The site on this target, a HEAT repeat domain-containing protein from Cyanophyceae, poses a mixed chemical problem. Its helices and loops place nonpolar side chains beside amides and charged groups, so a binder must cover greasy surface without stranding polar atoms away from water. The structures here are modeled, so read every effect on binding as a prediction rather than a measurement.

Target sequence: MYAISFLSNYQGNQEVISTLTEVAANIAEAPFVRAQALEGIGNKLSHELPENLYQPAVSVVIQGLDDTEAEVRFWSCFAAGALEIKETLPKLQLLAQTDKT

Starting design, a 77-residue minibinder: MMTRAEEIAEKFFDMLEGGSLTVEELEEFIEEAFAELRETSDPFERRLLLILLIDVARFKKELRAEEERRRRRRRRR

Here is the predicted structure of the unmutated complex.
Amino acid sequence: MYAISFLSNYQGNQEVISTLTEVAANIAEAPFVRAQALEGIGNKLSHELPENLYQPAVSVVIQGLDDTEAEVRFWSCFAAGALEIKETLPKLQLLAQTDKT
Amino acid sequence: MMTRAEEIAEKFFDMLEGGSLTVEELEEFIEEAFAELRETSDPFERRLLLILLIDVARFKKELRAEEERRRRRRRRR
Repeated sequence: MYAISFLSNYQGNQEVISTLTEVAANIAEAPFVRAQALEGIGNKLSHELPENLYQPAVSVVIQGLDDTEAEVRFWSCFAAGALEIKETLPKLQLLAQTDKT
Repeated sequence: MMTRAEEIAEKFFDMLEGGSLTVEELEEFIEEAFAELRETSDPFERRLLLILLIDVARFKKELRAEEERRRRRRRRR
């Protein structure tokens, strides 16, 4: 019974995070939609993700740091900080110095 | 006239205010939001559906945590 309860929780959150990651990666999505997906990735829903979901989410966050749209860059920075992605720290510091938005 | 995405969101928030949402009902909202997300191309509706998915998943997590706390208190008595 205990394992069934854990599986139900993981399935729901995993499916949501997977969808947010797909939306954030999709250039055909409007910038404000991609930004919303990145905000969602940065929320506590990503807590304790399995590696097969964590790595794709990290990848789209890193890609968003170089997005042409300021809104996407902003929420990518938020997500990178919330996920504590250490390899992005130099980039976040650089963006804080140079990004007017 | 409301879009389908707006109808789903309004139903969720109305039921949330009523204070009677169960984990099963939250899972149904997630499925309904996913179904609509596959159908709509309007970016405003898509954004609303993403907000809904995030909020419902967070509330489901919170509800399970509250149920666990209530079980612990009851067992201690």

Every edit is to the binder, and each candidate is built from the best design so far.

## Candidate 1: E27L+P43Y

In the binder's second helix, E27 hydrogen-bonds to target S8; in its third, P43 rests on target A30 and F32. Is E27L+P43Y likely to strengthen binding?

No, it probably weakens it greatly, and no reliable bound arrangement emerges. Leucine cannot keep the hydrogen bond, and tyrosine may be too bulky for the proline's place. Either could be responsible.

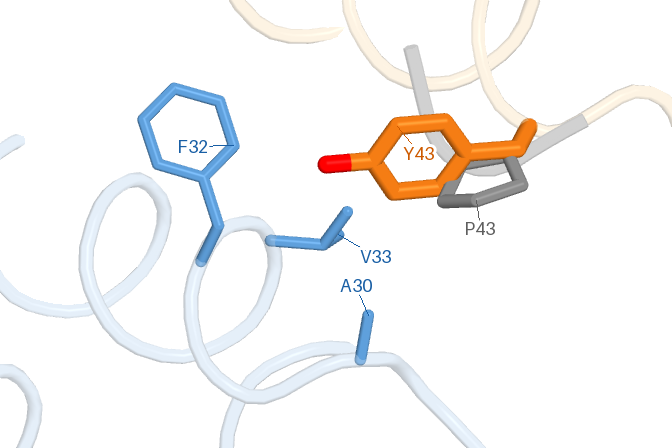
P43Y beside target A30, F32 and V33, with the old side chain gray, the new one orange and target residues blue. The close-ups each come from a single predicted structure, whose polar contacts are dashed; the description keeps to bonds found in a majority of the models.

## Candidate 2: R47Q+A57W

Binder R47 lies against target F32 and Q36, hydrogen-bonding to the latter, while binder A57 touches target L45. Is R47Q+A57W predicted to bind more tightly than the starting design?

No, predicted binding is far weaker, with no dependable placement. Tryptophan may overfill a space that suits a methyl group, although the two edits are not separated.

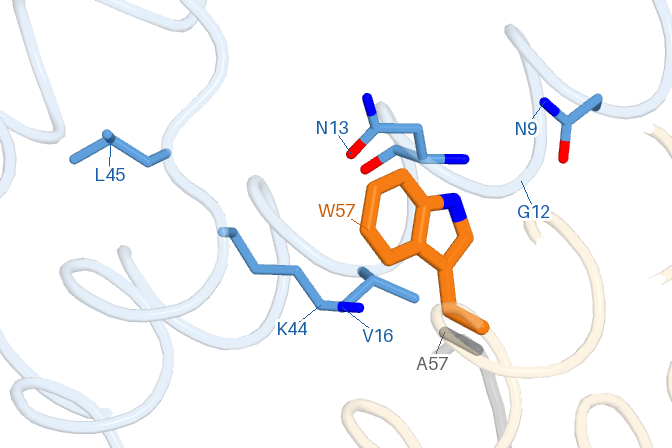
A57W among target N13, V16, K44 and L45.

## Candidate 3: I54T+K60R

Binder I54 sits against target L20, G40 and L45, and binder K60 grazes target S8 and G12. Does I54T+K60R gain or lose predicted affinity?

It gains predicted affinity, and both edits are carried forward. T54 meets target N43, as does binder R58, and R60 settles against target G12. Binder E31 is no longer near the like charge of target E15, though binder R64 loses its hydrogen bond to target S8. A small polar side chain may suit the neighboring amide, but the credit belongs to the pair.

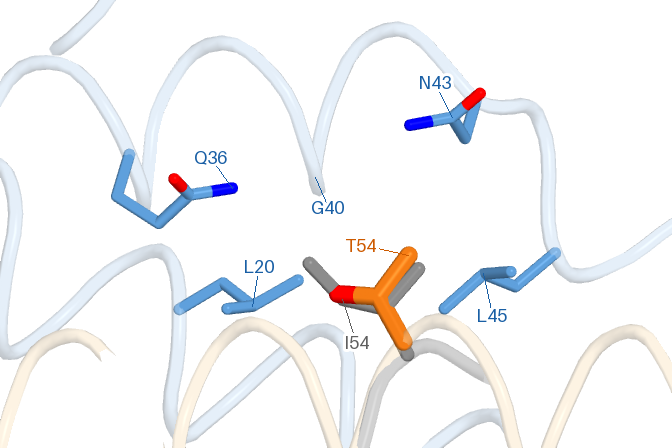
I54T with target L20, G40, N43 and L45.

## Candidate 4: L50S+R64L

Binder L50 nestles among target L20, V23, Q36 and A37, while binder R64 only brushes target N9. Is L50S+R64L a predicted improvement over the best design so far?

No, it is a large predicted step backward, and the binder has no clear position. The likelier cause is serine, which would leave a nonpolar patch uncovered; the arginine had little contact to lose.

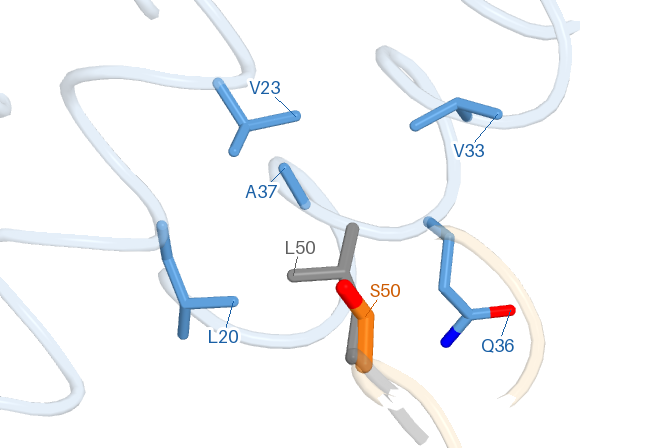
L50S overlaid on the earlier design's pose, near target L20, V23, Q36 and A37.

## Candidate 5: I30V+R46I

Binder I30 lightly touches target V16, and binder R46 forms a salt bridge with E29 in a target loop. Is I30V+R46I likely to strengthen binding?

No, it probably weakens it severely, leaving no trustworthy complex. Valine trims just one carbon, whereas isoleucine removes a charge pair, making R46I the stronger suspect.

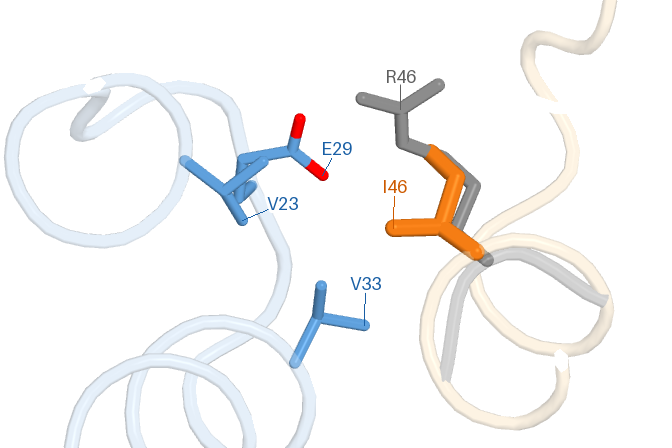
R46I superimposed on the earlier pose, with target V23, E29 and V33.

## Candidate 6: P43L+F44L

Binder P43 and F44, at the start of the third helix, both press against target F32. Should P43L+F44L bind more tightly than the best design so far?

No, computed binding is much weaker, and the docking is uncertain. Leucines keep the region greasy, so the shapes of the proline and phenyl rings may matter, though either edit could account for the loss.

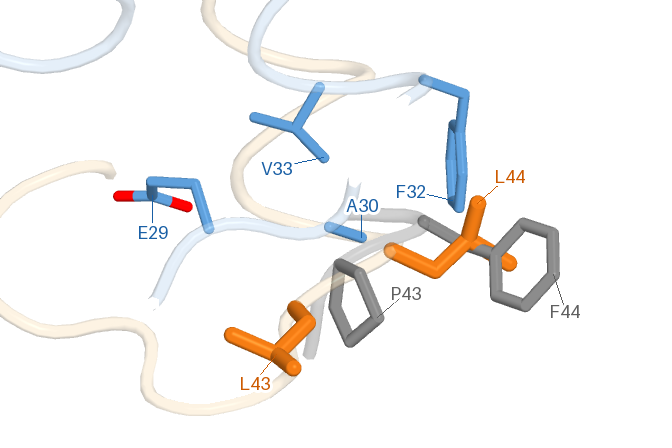
P43L+F44L placed on the earlier pose, beside target A30, F32 and V33.

## Candidate 7: T54Q+R60Y

Binder T54 contacts target N43, and binder R60 contacts target G12. Does T54Q+R60Y gain or lose modeled affinity?

It loses modeled affinity. Q54 hydrogen-bonds to the backbone of target Q36 and touches target G40, but Y60 only skims target S8 and N9. Binder R58 leaves target N43 and L45, and binder E31 again nears target E15. The new hydrogen bond apparently cannot repay the lost packing and renewed repulsion.

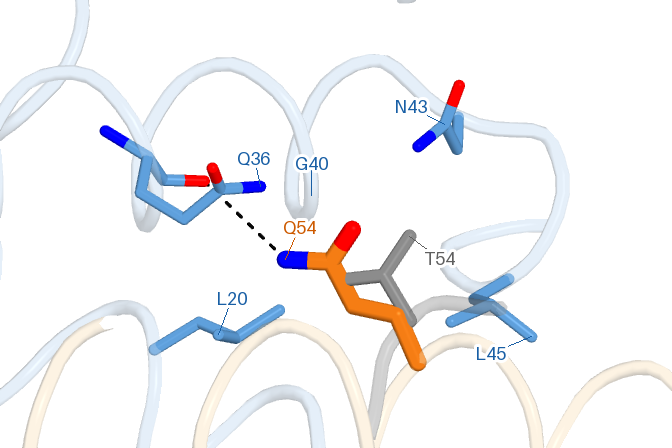
T54Q with target Q36, G40 and N43.

## Candidate 8: R46K+L50W

Binder R46 pairs with target E29, and binder L50 covers target L20, V23, Q36 and A37. Is R46K+L50W an expected improvement in binding?

No, the prediction is a major setback, with no settled binding mode. Both edits preserve chemical class but alter shape: tryptophan may crowd the patch, and lysine has less reach than arginine.

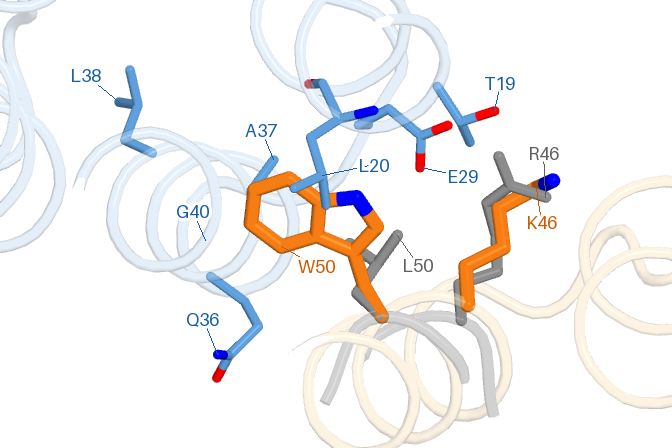
R46K+L50W overlaid on the earlier pose, among target L20, E29, Q36 and A37.

## Candidate 9: R47Q+R64L

Binder R47 contacts target F32 and hydrogen-bonds to target Q36, while binder R64 scarcely reaches target N9. Is R47Q+R64L likely to strengthen binding?

Yes, likely, and both edits are kept. Q47 preserves the arginine's contacts, including the hydrogen bond, and L64 grazes target S8 and N9. Binder K61 now rests on target L45, while binder R58 stops packing against target N43 and L45. These contacts do not clearly explain the gain, but the result points to A57W and L50S as the trouble in candidates 2 and 4.

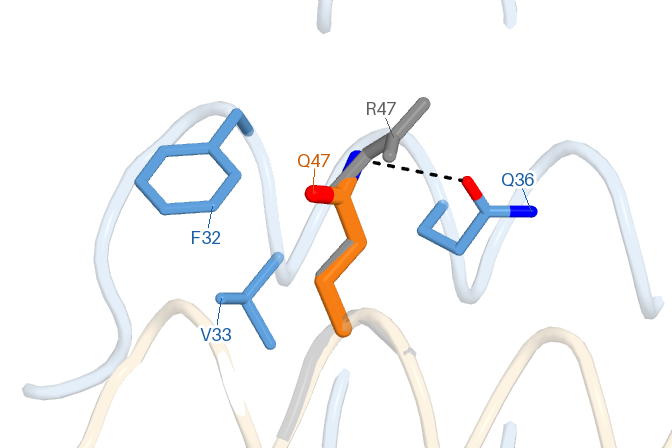
R47Q beside target F32, V33 and Q36.

## Candidate 10: L37F+P43Q+R46Y

Binder L37 brushes target T19, binder P43 leans on target F32, and binder R46 pairs with target E29. Is L37F+P43Q+R46Y predicted to bind more tightly than the best design so far?

No, predicted binding is far weaker, without a credible docked structure. Losing the proline ring or the salt bridge could explain this, and the bulkier F37 may contribute.

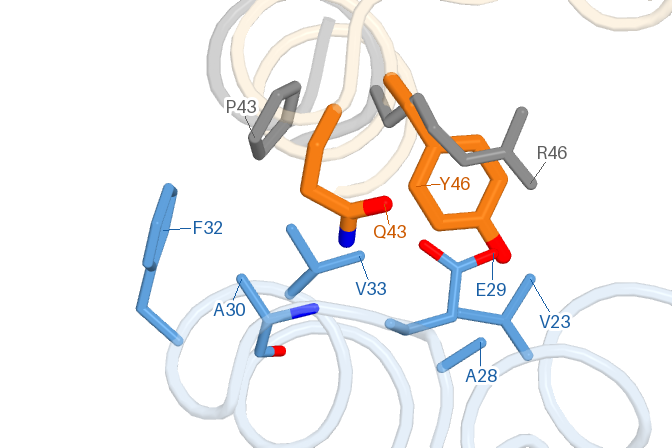
P43Q+R46Y set on the earlier pose, near target E29, A30 and F32.

## Candidate 11: E31R+R58E

Binder E31 has no lasting target contact, and binder R58 hydrogen-bonds to target N43. Does E31R+R58E gain or lose computed affinity?

Neither; computed affinity is about the same, so the pair is not adopted. E58 forms a salt bridge with target K44, binder R60 gains packing and a hydrogen bond with target N9, and R31 finds no steady partner. One polar interaction seems to be traded for others of similar worth.

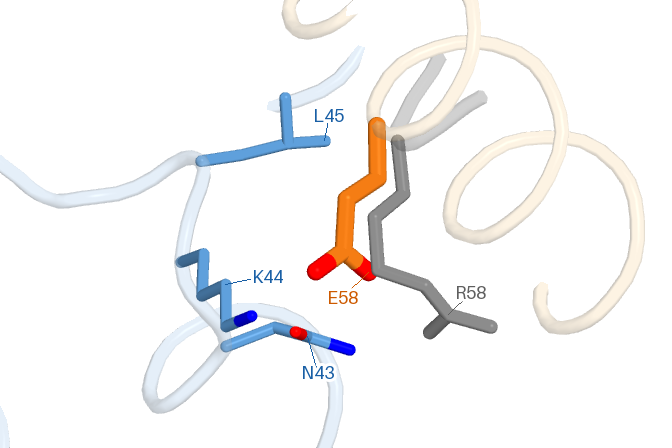
R58E with target N43, K44 and L45.

## Candidate 12: E31R+A57G

Binder E31 still lacks a steady partner, while binder A57 tucks against target V16 and L45. Is E31R+A57G a predicted improvement?

No, it is a predicted step backward. R31 remains unengaged and G57 only grazes target N13, although binder R60 gains contact with target N9. Glycine is the likelier cause, since it removes the packing methyl group and tends to loosen helices.

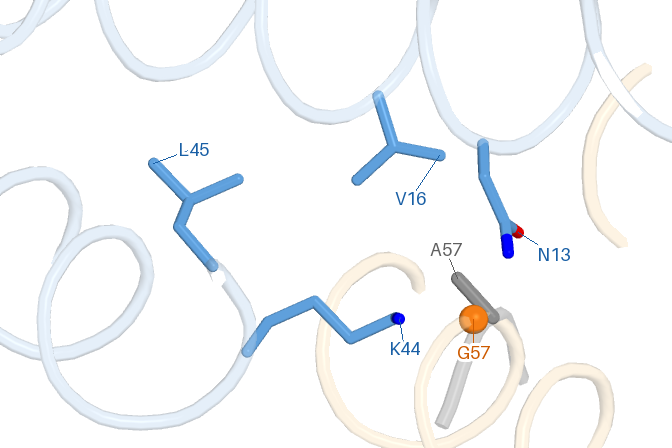
A57G near target N13, V16 and L45.

## Candidate 13: F34I+R46I

Binder F34, in the second helix, spans target E15, V16 and T19, and binder R46 bridges to target E29. Is F34I+R46I likely to strengthen binding?

No, it probably weakens it sharply, and the binder cannot be placed reliably. R46I is shared with candidate 5, which suggests the missing salt bridge is at fault and leaves the effect of F34I unresolved.

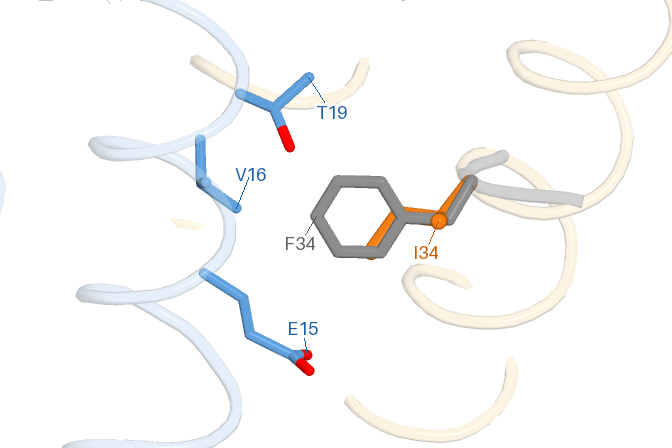
F34I superimposed on the earlier pose, with target E15, V16 and T19.

## Candidate 14: E27Y+Q47M+L53G

Binder E27 now has no steady contact, binder Q47 engages target F32 and Q36, and binder L53 covers target V16. Should E27Y+Q47M+L53G bind more tightly than the best design so far?

No, modeled binding is much weaker, with no convincing complex. Methionine gives up the amide that hydrogen-bonds to target Q36, and glycine removes nonpolar packing in mid-helix. Either may hurt, and tyrosine cannot be cleared.

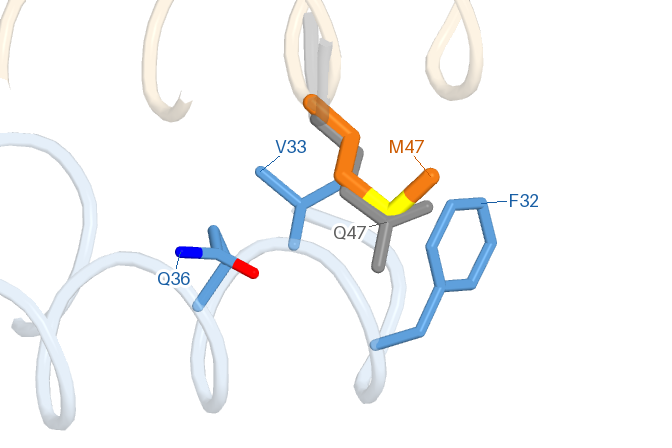
Q47M beside target F32, V33 and Q36.

## Candidate 15: A57D+L64N

Binder A57 touches target V16 and L45, and binder L64 skims target S8 and N9. Does A57D+L64N gain or lose predicted affinity?

It loses a great deal of predicted affinity, and the binder shifts. D57 only brushes target N13 and K44, and N64 grazes target I4. Binder T54 and K61 lose their hold on target N43, K44 and L45, while binder V23 and P43 pick up target A3 and A30, respectively. Aspartate probably resists burial against nonpolar side chains.

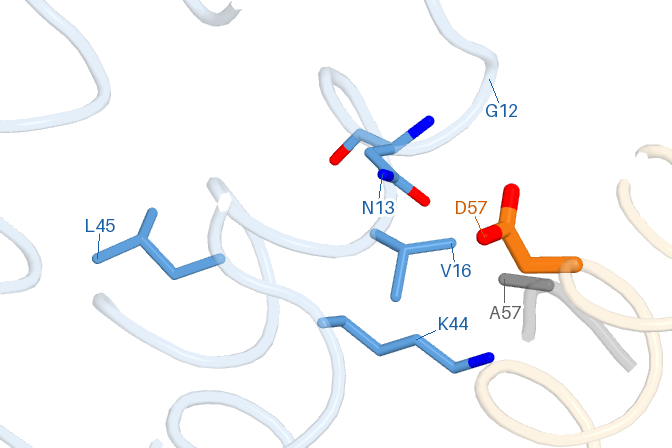
A57D among target N13, V16, K44 and L45.

## Candidate 16: P43W+L53A

Binder P43 rests on target F32, and binder L53 on target V16. Is P43W+L53A an expected improvement in binding?

No, it is a large computed step backward, with the binder's position unresolved. Tryptophan may crowd one contact while alanine falls short of the other.

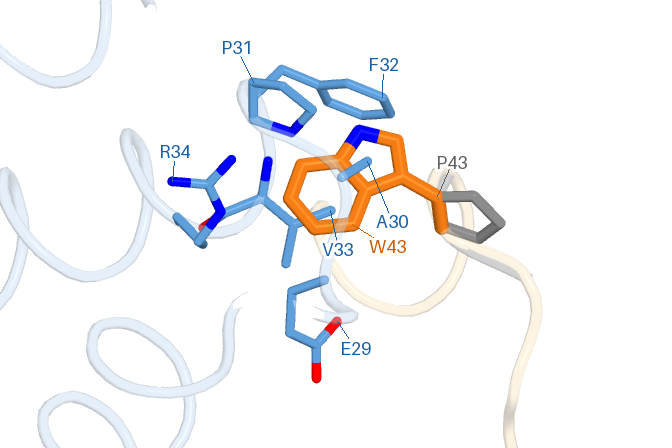
P43W overlaid on the earlier pose, near target A30, P31 and F32.

## Candidate 17: P43I+T54S

Binder P43 meets target F32, and binder T54 meets target N43. Is P43I+T54S likely to strengthen binding?

No, it probably weakens it greatly, and no dependable arrangement appears. Serine drops a methyl group that may aid packing, but the repeated losses when P43 is replaced cast more suspicion on P43I.

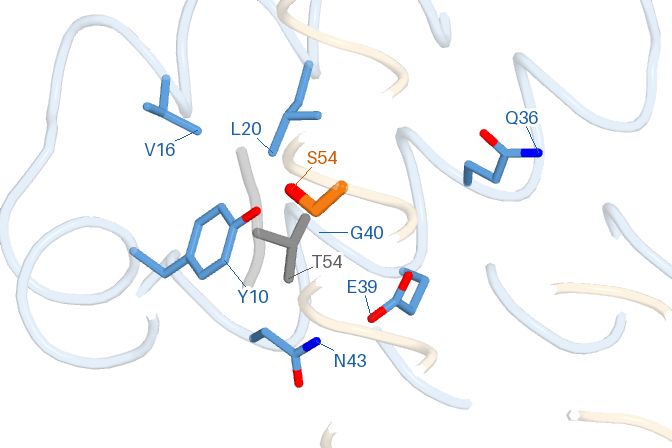
T54S with target L20, Q36, G40 and N43.

## Candidate 18: R46Y+R58D

Binder R46 pairs with target E29, and binder R58 hydrogen-bonds to target N43. Is R46Y+R58D predicted to bind more tightly than the best design so far?

No, predicted binding is far weaker, with no well-defined docking. Candidate 11 tolerates an acid at binder position 58, so the broken salt bridge is the likelier cause, though aspartate is shorter than glutamate.

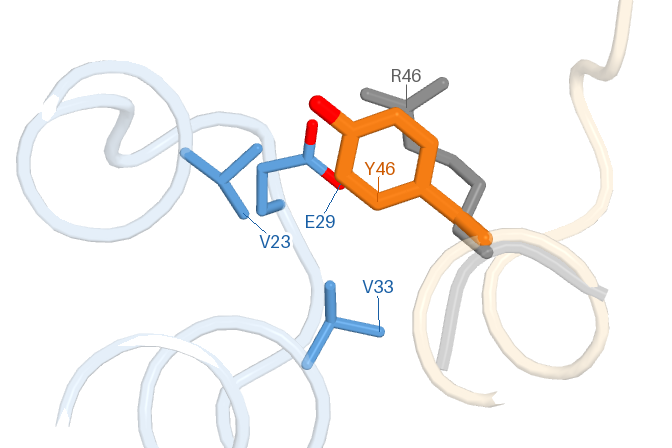
R46Y placed on the earlier pose, beside target V23, E29 and V33.

## Candidate 19: E6Q+E31R+F34I

Binder E6, in the first helix, and binder E31 make no steady target contact, while binder F34 lies across target E15, V16 and T19. Does E6Q+E31R+F34I gain or lose modeled affinity?

It gains modeled affinity, and all three edits are kept. Q6 and R31 remain unengaged, and I34 retains contact with target E15. Binder I30 now sits against target V16, binder L50 reaches target V33, and binder R60 hydrogen-bonds to target N13. The smaller I34 may let its neighbors settle closer, and removing two acids may suit the target's negative charge, but no edit is isolated.

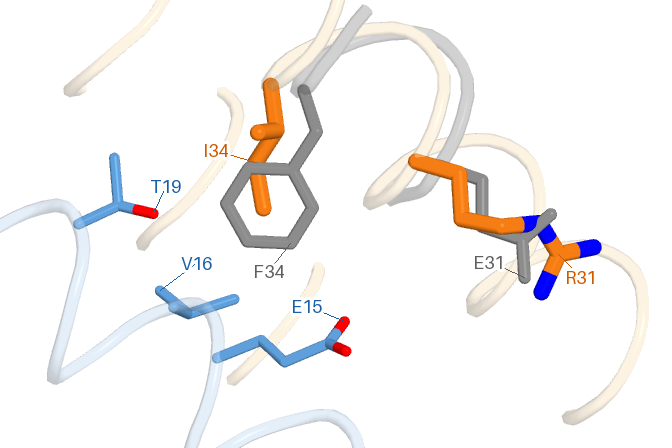
E31R+F34I with target E15, V16 and T19.

## What this target wants

Candidate 19 is the best design overall. It carries E6Q+E31R+F34I+R47Q+I54T+K60R+R64L and is predicted to bind far better than the start, with a confidently modeled interface.

Final sequence: MMTRAQEIAEKFFDMLEGGSLTVEELEEFIREAIAELRETSDPFERQLLLILLTDVARFRKELLAEEERRRRRRRRR

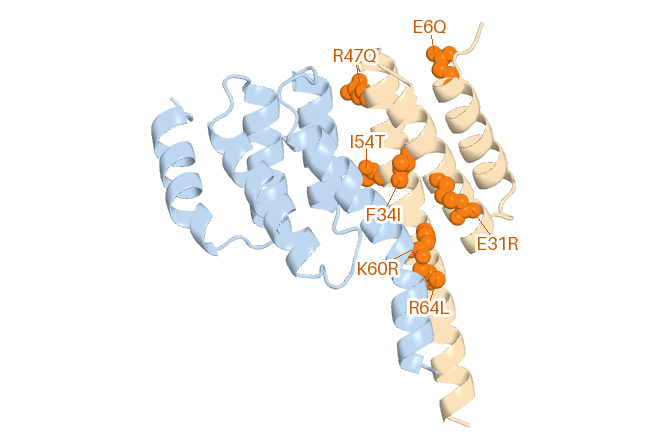
The whole final complex, with the target pale blue, the binder pale orange and side chains that differ from the start as orange spheres.

The predictions favor an interface carried by the binder's third helix. At one end, they favor P43 and F44 against target F32, R46 paired with target E29, and a hydrogen-bonding Q47 beside target Q36. In the middle, they favor aliphatic L50, I51 and L53 over target V16, V23, V33, Q36 and A37, a small polar T54 by target G40 and N43, and a compact A57 against target V16 and L45.

Farther along, the binder's long, basic R58, R60 and K61 supply hydrogen bonds to target N43, N13 and the backbones of target N9 and K44. Binder I30 and I34 add packing from the second helix.

The predictions disfavor replacing binder P43 or R46, shrinking or enlarging L50, shortening L53, and putting bulk, an acid or glycine at position 57. There is more latitude at binder positions 31, 58 and 64. Because every candidate combines edits, these preferences are inferences, firmest where several candidates agree.